Nanobody replacements at a surface of Hfq

The surface this nanobody covers is mostly beta strand, with an adjoining loop and a touch of helix, and it mixes greasy, aromatic and polar side chains. It belongs to Hfq, an RNA-binding protein, here from Burkholderiaceae. All structures and changes in binding described here are predicted, not measured.

Target sequence: MQPKQSLPQNEFLNAARKERKRVEVYLVNGVRLTGSIASFDQFVVMLSSPGGGMQTIYKSAISTIQVQTAARQAGSSTRPPARDSRP

Starting nanobody: QVQLVESGGGLVQAGDSLRLSCAASGRGFSEAIYGWFRQALGKEREFVAVILPRGDGTYYTDSVKGRFTISRDNAKNTVYLQMNSLKPEDTAVYYCARVDPPRAAILNPASTYDYWGQGTQVTVSS

The predicted pose of the binder on its target:
């Protein structure tokens, strides 16, 4: 039986896709991705980003997805939090 | 121990079809994620297609959608890539790759995959 938390995630994903929101996707391995949701199904999310192209993300590897806020987008979009980044 | 061996490559004309096979050995065939990648001369290895376990889905890079089909036969432990309407830009070495689901995250990068075949050459002349 699949965990029921996939239902709230699907509602979030569908709304973000329809409204063409920019999202931040945090993977269970600590990687952070940004982009817009092009499509999704039961098993994957298709994330589109300028210069990163289309990424096919396995849903079970997603820890958190959240919408970028317009008020914070200028500051937030300049942070490159790659897993292996060093100052 | 997982081993992957590709076959079915060759020299063909534009518009032709080819079917590549990836014979897999070792345990866990039906539970694994398999992908096809290709590398043209002087280019980086690029994602072509991926198939999830148990018919859960197939996904393709845009340039091959509608022309290529990835499939699997669990009885034969074999993954296929049916390539139709081949174009000269499809010329490359084609690689079969595998990752097991707990490790799978982003399915497009070659770095996601733990097991690789040695590749089979496909050459499409105009």
């Amino acid at each position: 039986m699949q965990p029921k938390q996939s239902l709230p995630q699907n509602e979030f994903l569908n709304a973000a896709r329809k409204e063409r929101k920019r999202v931040e996707v945090y993977l269970v391995n600590g990687v952070r991705l940004t982009g817009s949701i092009a499509s999704f199904d039961q098993f994957v999310v298709m994330l589109s980003s300028p210069g990163g192209g289309m990424q096919t993300i396995y849903k079970s590897a997603i820890s958190t997805i959240q919408v970028q806020t317009a008020a914070r987008q200028a500051g937030s979009s300049t942070r490159p939090p790659a897993r292996d980044s060093r100052p | 121990q997982v081993q992957l061996v590709e076959s079915g490559g060759g020299l063909v004309q534009a518009g032709d079809s080819l079917r590549l096979s990836c014979a897999a050995s070792g345990r866990g065939f039906s539970e694994a994620i398999y992908g096809w990648f290709r590398q043209a001369l002087g280019k980086e290895r690029e994602f072509v297609a991926v198939i999830l376990p148990r018919g859960d889905g197939t996904y393709y890079t845009d340039s091959v959608k509608g022309r290529f089909t990835i499939s699997r036969d669990n009885a034969k432990n074999t993954v296929y890539l049916q390539m139709n309407s081949l174009k000269p830009e499809d010329t490359a070495v084609y690689y079969c790759a595998r990752v097991d689901p707990p490790r799978a995250a982003i399915l497009n990068p070659a770095s996601t995959y733990d097991y690789w075949g040695q590749g089979t050459q496909v050459t499409v002349s105009s």

Numbering runs sequentially along each chain, not by an antibody scheme. The target presents L27, L33, V44, M46 and M54 through Y58 on strands, D41 and F43 in a loop, and A61 in a helix. Each variant is built on the running best and compared with it, beginning with the starting nanobody.

1. Problem: Is D56Y/N108S predicted to be harmful or helpful? Solution: Very harmful, apparently. In the starting design, binder D56 in CDR2 rests against target F43, while N108 in CDR3 lies against target Q55 and hydrogen-bonds to the backbone of target T56. The variant cannot be placed reliably, so its contacts are unknown. Serine may be too short to bond as asparagine does, or tyrosine too bulky.

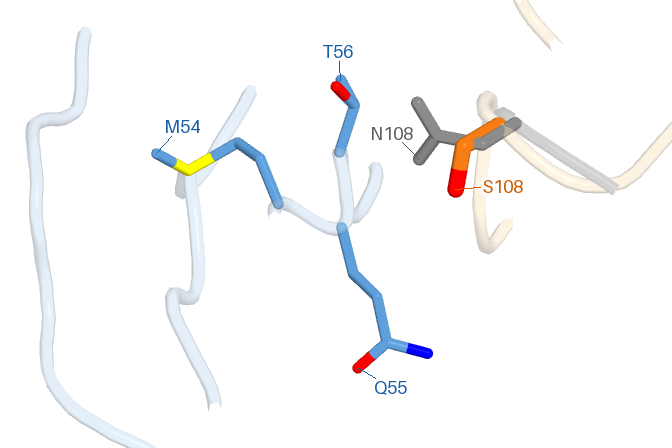
N108S near target M54, Q55 and T56, with the old side chain gray, the new one orange and target residues blue. Throughout, dashed lines are the polar contacts of just the one model drawn; some don't hold up in repeat predictions, and the text doesn't count them.

2. Problem: Does Y59W/I106V tend to improve or spoil modelled binding? Solution: It tends to spoil it badly. Binder Y59 in CDR2 hydrogen-bonds to target D41 and nestles against D41, V44, M46 and T56. Binder I106 in CDR3 meets target L27 and L33. No dependable complex emerges. Tryptophan is larger and lacks the hydroxyl, and valine offers the leucines less surface, so either could contribute.

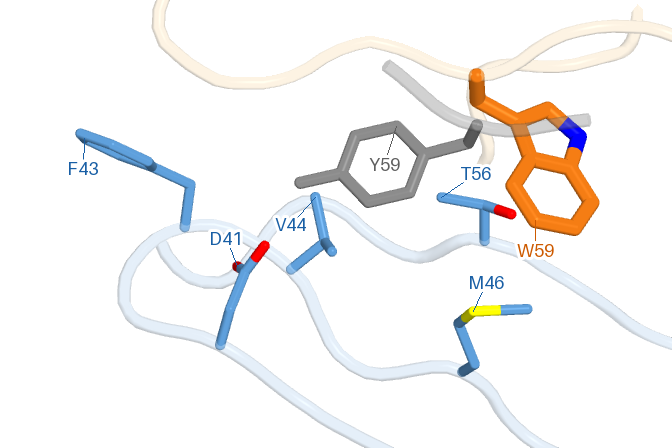
Y59W with target D41, F43, V44, M46 and T56.

3. Problem: Is I33V/D56V likely to make the binder stickier? Solution: No, it is predicted to be less sticky. Binder I33 in CDR1 leans on target Y58, which the shorter valine only grazes. Binder V56 still meets target F43, as aspartate does. The thinner contact with Y58 is a plausible cause, though neither replacement is tested alone.

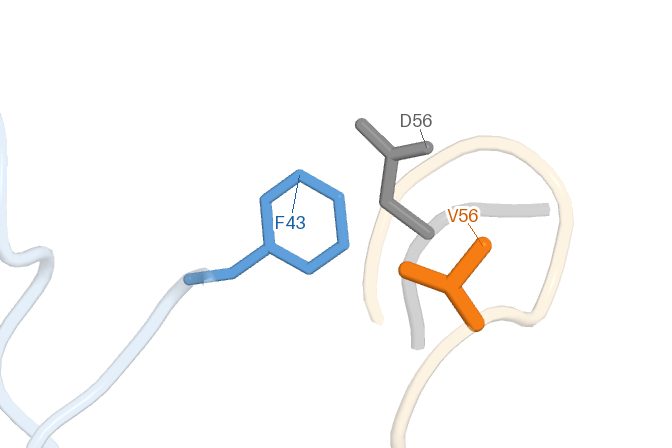
D56V beside target F43.

4. Problem: Is A105E/L107V a help, a hindrance or neither for predicted binding? Solution: A major hindrance. In CDR3, binder A105 and L107 make backbone-to-backbone hydrogen bonds with target Y58 and T56 respectively, much as neighboring strands do. The variant's position on the target is uncertain. Glutamate may bring too much length and charge to this close pairing, though valine's share is unknown.

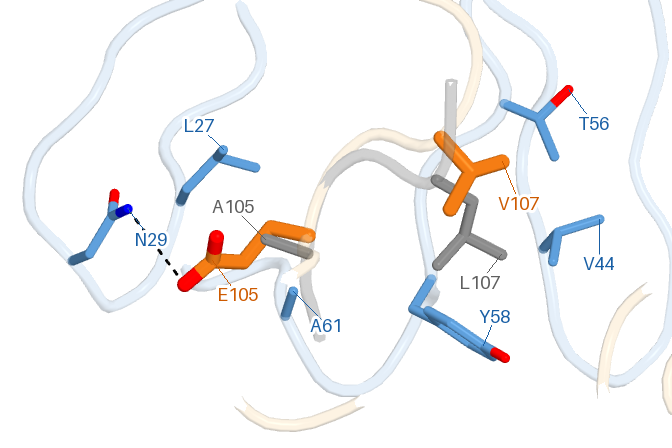
A105E/L107V with target L27, N29, V44, T56, Y58 and A61.

5. Problem: Is Y59F/A105W harmful or helpful in the model? Solution: Severely harmful, apparently, with no trustworthy arrangement of the chains. Phenylalanine keeps the ring of binder Y59 but drops the hydroxyl suited to bonding with target D41. Tryptophan adds great bulk where binder A105 pairs with the backbone of target Y58. As in variant 4, crowding at 105 is possible but unproven.

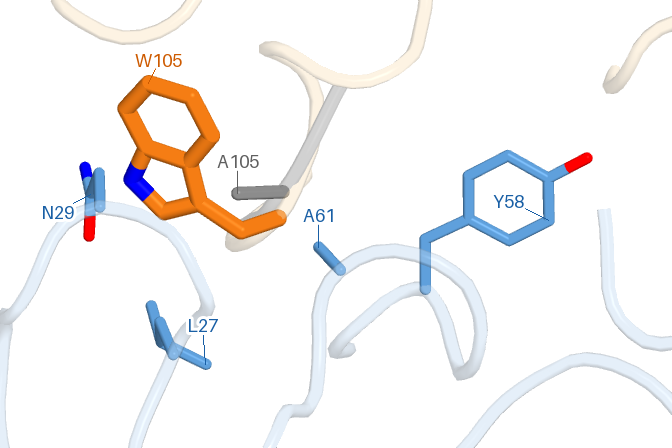
A105W among target L27, N29, Y58 and A61.

6. Problem: Should we expect I33Q/Y59V to improve or spoil binding? Solution: The prediction is that it spoils it greatly. Glutamine puts a polar group where binder I33 touches target Y58, and valine removes both the ring and the hydroxyl of binder Y59. No reliable placement is found. Larger, similar-sized and smaller substitutes at 59 have now all fared poorly, suggesting that tyrosine itself fits, although each had a companion replacement.

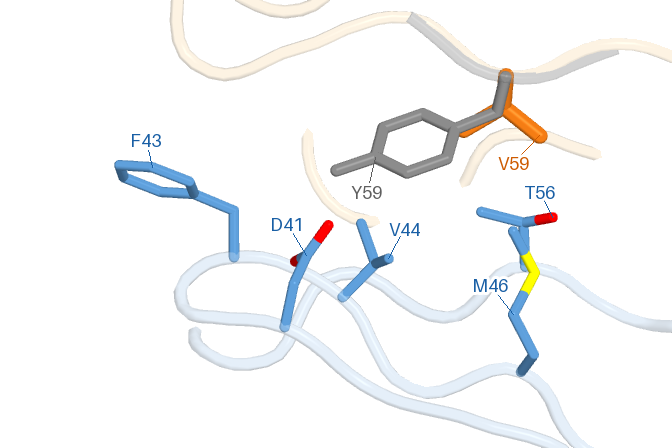
Y59V, laid onto the earlier design's pose, with target D41, F43, V44, M46 and T56.

7. Problem: Is D56Y/P101F likely to make the binder stickier? Solution: No, far less sticky by prediction. Binder D56 touches target F43, and P101 in CDR3 just brushes target Y58. Aromatic rings might seem good partners for both, yet the model cannot settle on a complex. Tyrosine at 56 is shared with variant 1, but losing proline could also loosen CDR3.

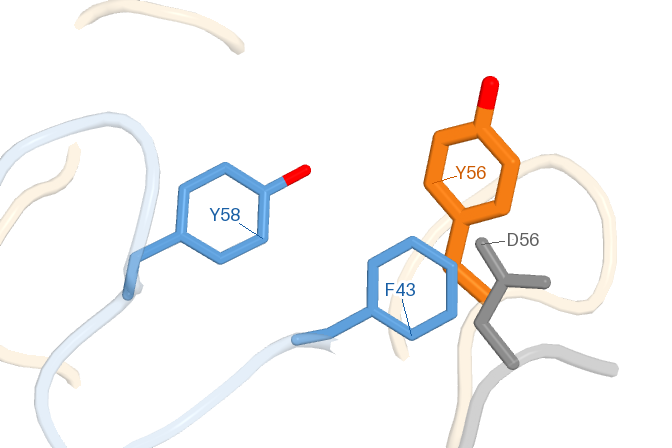
D56Y near target F43 and Y58.

8. Problem: What is the computed verdict on L52D/D56S: help, hindrance or neither? Solution: A help, and this becomes the running best. Binder L52 in CDR2 touches target F43 and Y58, whereas D52 keeps only F43, and S56 makes no lasting contact. Binder V50, Y59 and L107 now close around F43. Meanwhile, Y59 loses its hydrogen bond and contact with target D41, and I106 leaves target L27. The new packing around F43 may outweigh these losses, but neither replacement can be singled out.

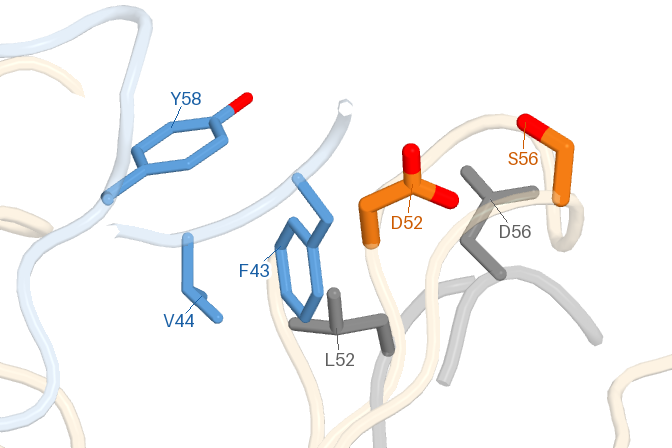
L52D/D56S with target F43, V44 and Y58.

9. Problem: Is S56R/P109S expected to be harmful or helpful? Solution: Helpful, apparently, so both replacements join the running best. Neither binder position 56 nor position 109 in CDR3 is in sustained contact with the target, before or after. The contacts do not explain the gain, and a change in loop shape or overall charge is only a guess.

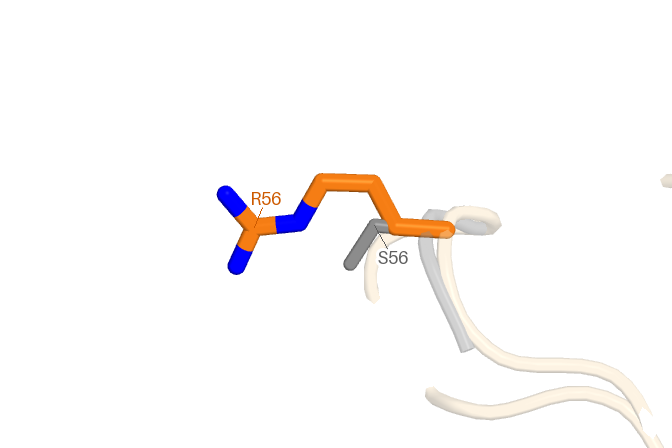
S56R, with no target residue close enough to be drawn.

10. Problem: Does R56G/N108D tend to improve or spoil predicted binding? Solution: It tends to spoil it heavily. Binder position 56 stays clear of the target. In the running best, binder N108 lies against target Q55 and T56 and hydrogen-bonds to the backbones of M54 and T56. D108 keeps the packing and the T56 backbone bond and bonds to T56 itself, but loses M54. Aspartate cannot donate a hydrogen bond to a backbone carbonyl as asparagine can, which may matter, as may glycine's flexibility.

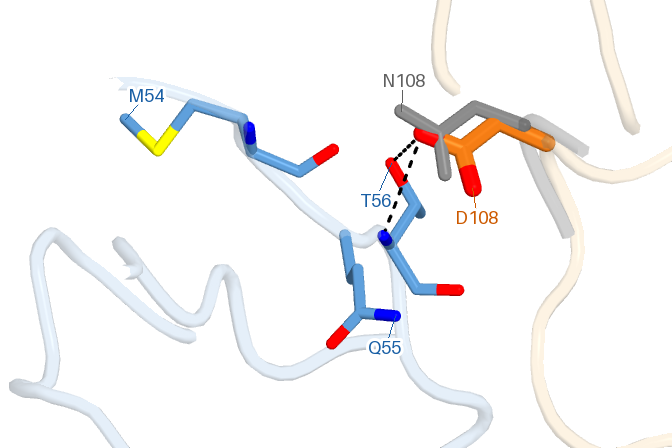
N108D with target M54, Q55 and T56.

11. Problem: Is P102V/N108Y likely to make the binder stickier? Solution: No, the model makes it much less sticky. Binder P102 in CDR3 only skims target V28, though its ring may brace the loop. Tyrosine at 108 is probably too long to bond to the backbone of target M54 and T56 as the compact amide does. With no credible complex, both explanations remain inferences.

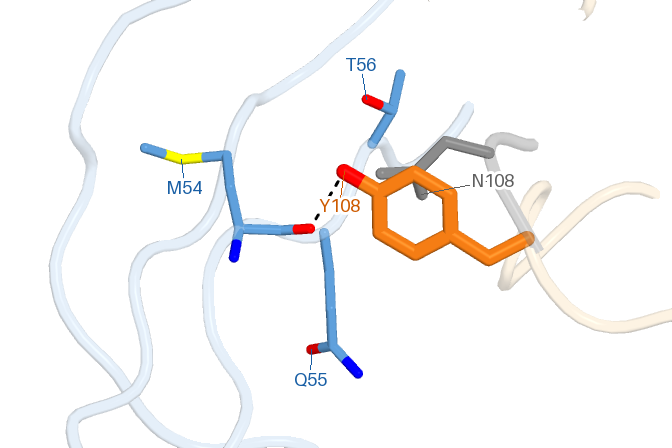
N108Y near target M54, Q55 and T56.

12. Problem: Would A104W/N108P be a help, a hindrance or neither for modelled binding? Solution: A serious hindrance. Binder A104 in CDR3 sits against target Y58, where tryptophan may lack room. Proline at 108 removes the amide and constrains the backbone next to the paired stretch of CDR3. The variant has no well-defined position, so the effects cannot be separated.

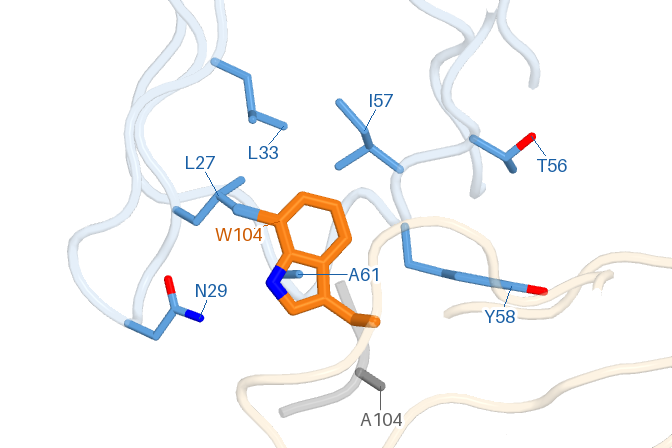
A104W among target L27, N29, L33, T56, I57, Y58 and A61.

13. Problem: Is Y34F/D52L harmful or helpful to computed binding? Solution: Helpful, apparently, and it becomes the running best. Binder position 34 in CDR1 makes no regular contact with either ring. The restored L52 reaches target Y58 as well as F43, and leucine plausibly suits these aromatics better than aspartate. Binder R56 now meets F43 and Y59 recovers its bond and packing with target D41, while L107 leaves F43. Thus variant 8 may have gained despite D52, although Y34F could contribute here.

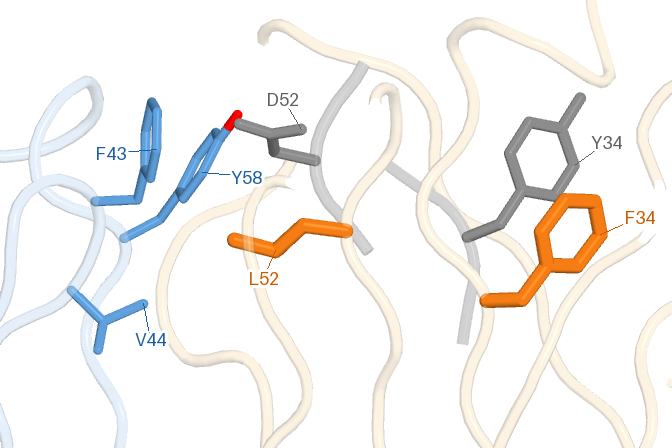
Y34F/D52L with target F43, V44 and Y58.

14. Problem: Is L107F/N108R predicted to improve or spoil binding? Solution: To spoil it, by a wide margin. Binder L107 pairs with the backbone of target T56 and rests against T56 and Y58, and N108 bonds to the target backbone alongside. Both replacements are larger and may crowd the strand, but no convincing complex is available to show it.

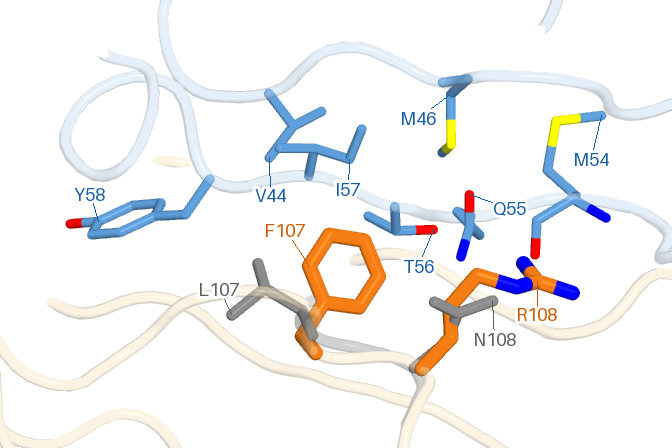
L107F/N108R, laid onto the earlier design's pose, with target V44, M46, M54, Q55, T56, I57 and Y58.

15. Problem: Is R56G/A104S likely to make the binder stickier? Solution: No, the prediction is less sticky. Binder R56 lies against target F43, which glycine hardly reaches. Binder A104 presses on target Y58, whereas the more polar serine only brushes Y58 and A61. Looser contact with both aromatic rings could account for the decline.

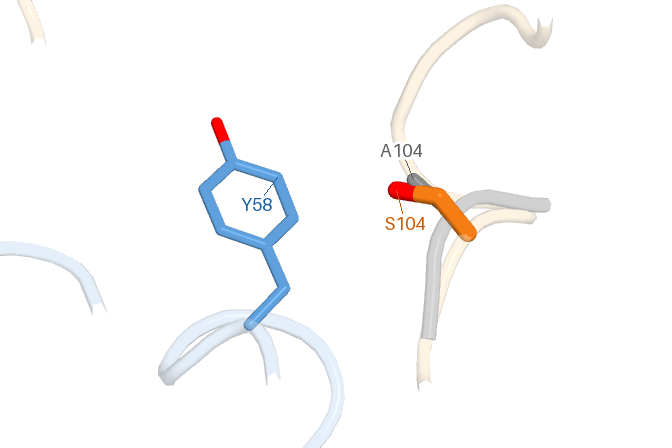
A104S beside target Y58.

16. Problem: For predicted binding, is R56H/L107V a help, a hindrance or neither? Solution: A hindrance, so the running best stands. Binder H56 keeps contact with target F43 and adds a hydrogen bond to target Y58. Binder V107 keeps its backbone bond and packing with target T56 but no longer reaches Y58. Binder L52 also loses F43, and A104 loses Y58. The new hydrogen bond seemingly cannot repay the lost packing.

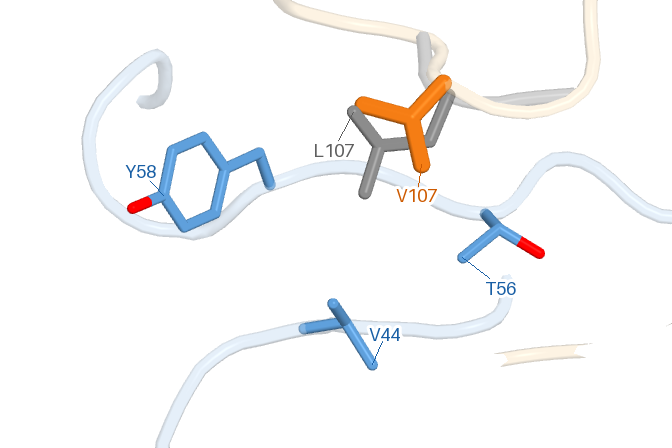
L107V with target V44, T56 and Y58.

The best design overall is variant 13, which carries Y34F/D56R/P109S relative to the start, with L52 restored. It is predicted to bind far better than the starting nanobody, and its interface is modelled with confidence.

Final nanobody: QVQLVESGGGLVQAGDSLRLSCAASGRGFSEAIFGWFRQALGKEREFVAVILPRGRGTYYTDSVKGRFTISRDNAKNTVYLQMNSLKPEDTAVYYCARVDPPRAAILNSASTYDYWGQGTQVTVSS

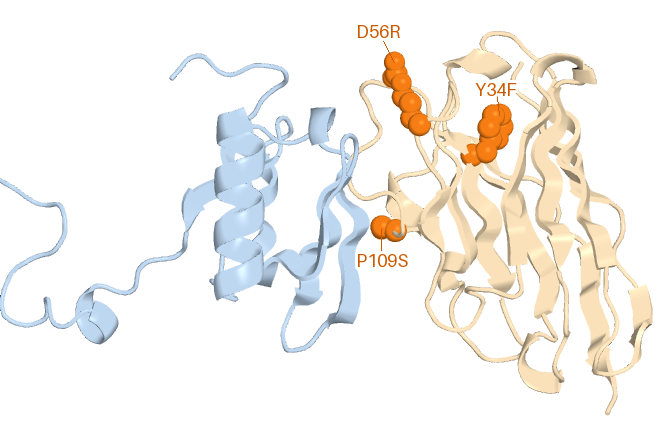
The final complex, with the target pale blue, the binder pale orange and side chains that differ from the start as orange spheres.

What does this target want? Along its M54 to Y58 strand, the predictions favor a CDR3 that pairs closely through the backbones of binder 105 and 107. They favor small alanines at 104 and 105, leucine at 107 to reach target T56 and Y58, and isoleucine at 106 against target L33 and Q55. At 108 they favor asparagine, a compact hydrogen-bond donor: variants with serine, aspartate, tyrosine, proline or arginine there all fare far worse.

Around target F43 and Y58, the predictions favor nonpolar cover from binder I33 and L52, with arginine at 56 against F43. Binder 59 is best left as tyrosine, which meets target V44 and M46 and can bond to D41. Binder F34 and S109 come with improved variants but have no evident contact role.

The predictions discourage bulk at binder 104, 105, 107 and 108, tyrosine or glycine at 56, and shorter side chains that uncover target Y58. Because every variant changes a pair of residues, these preferences are inferred from patterns rather than isolated effects.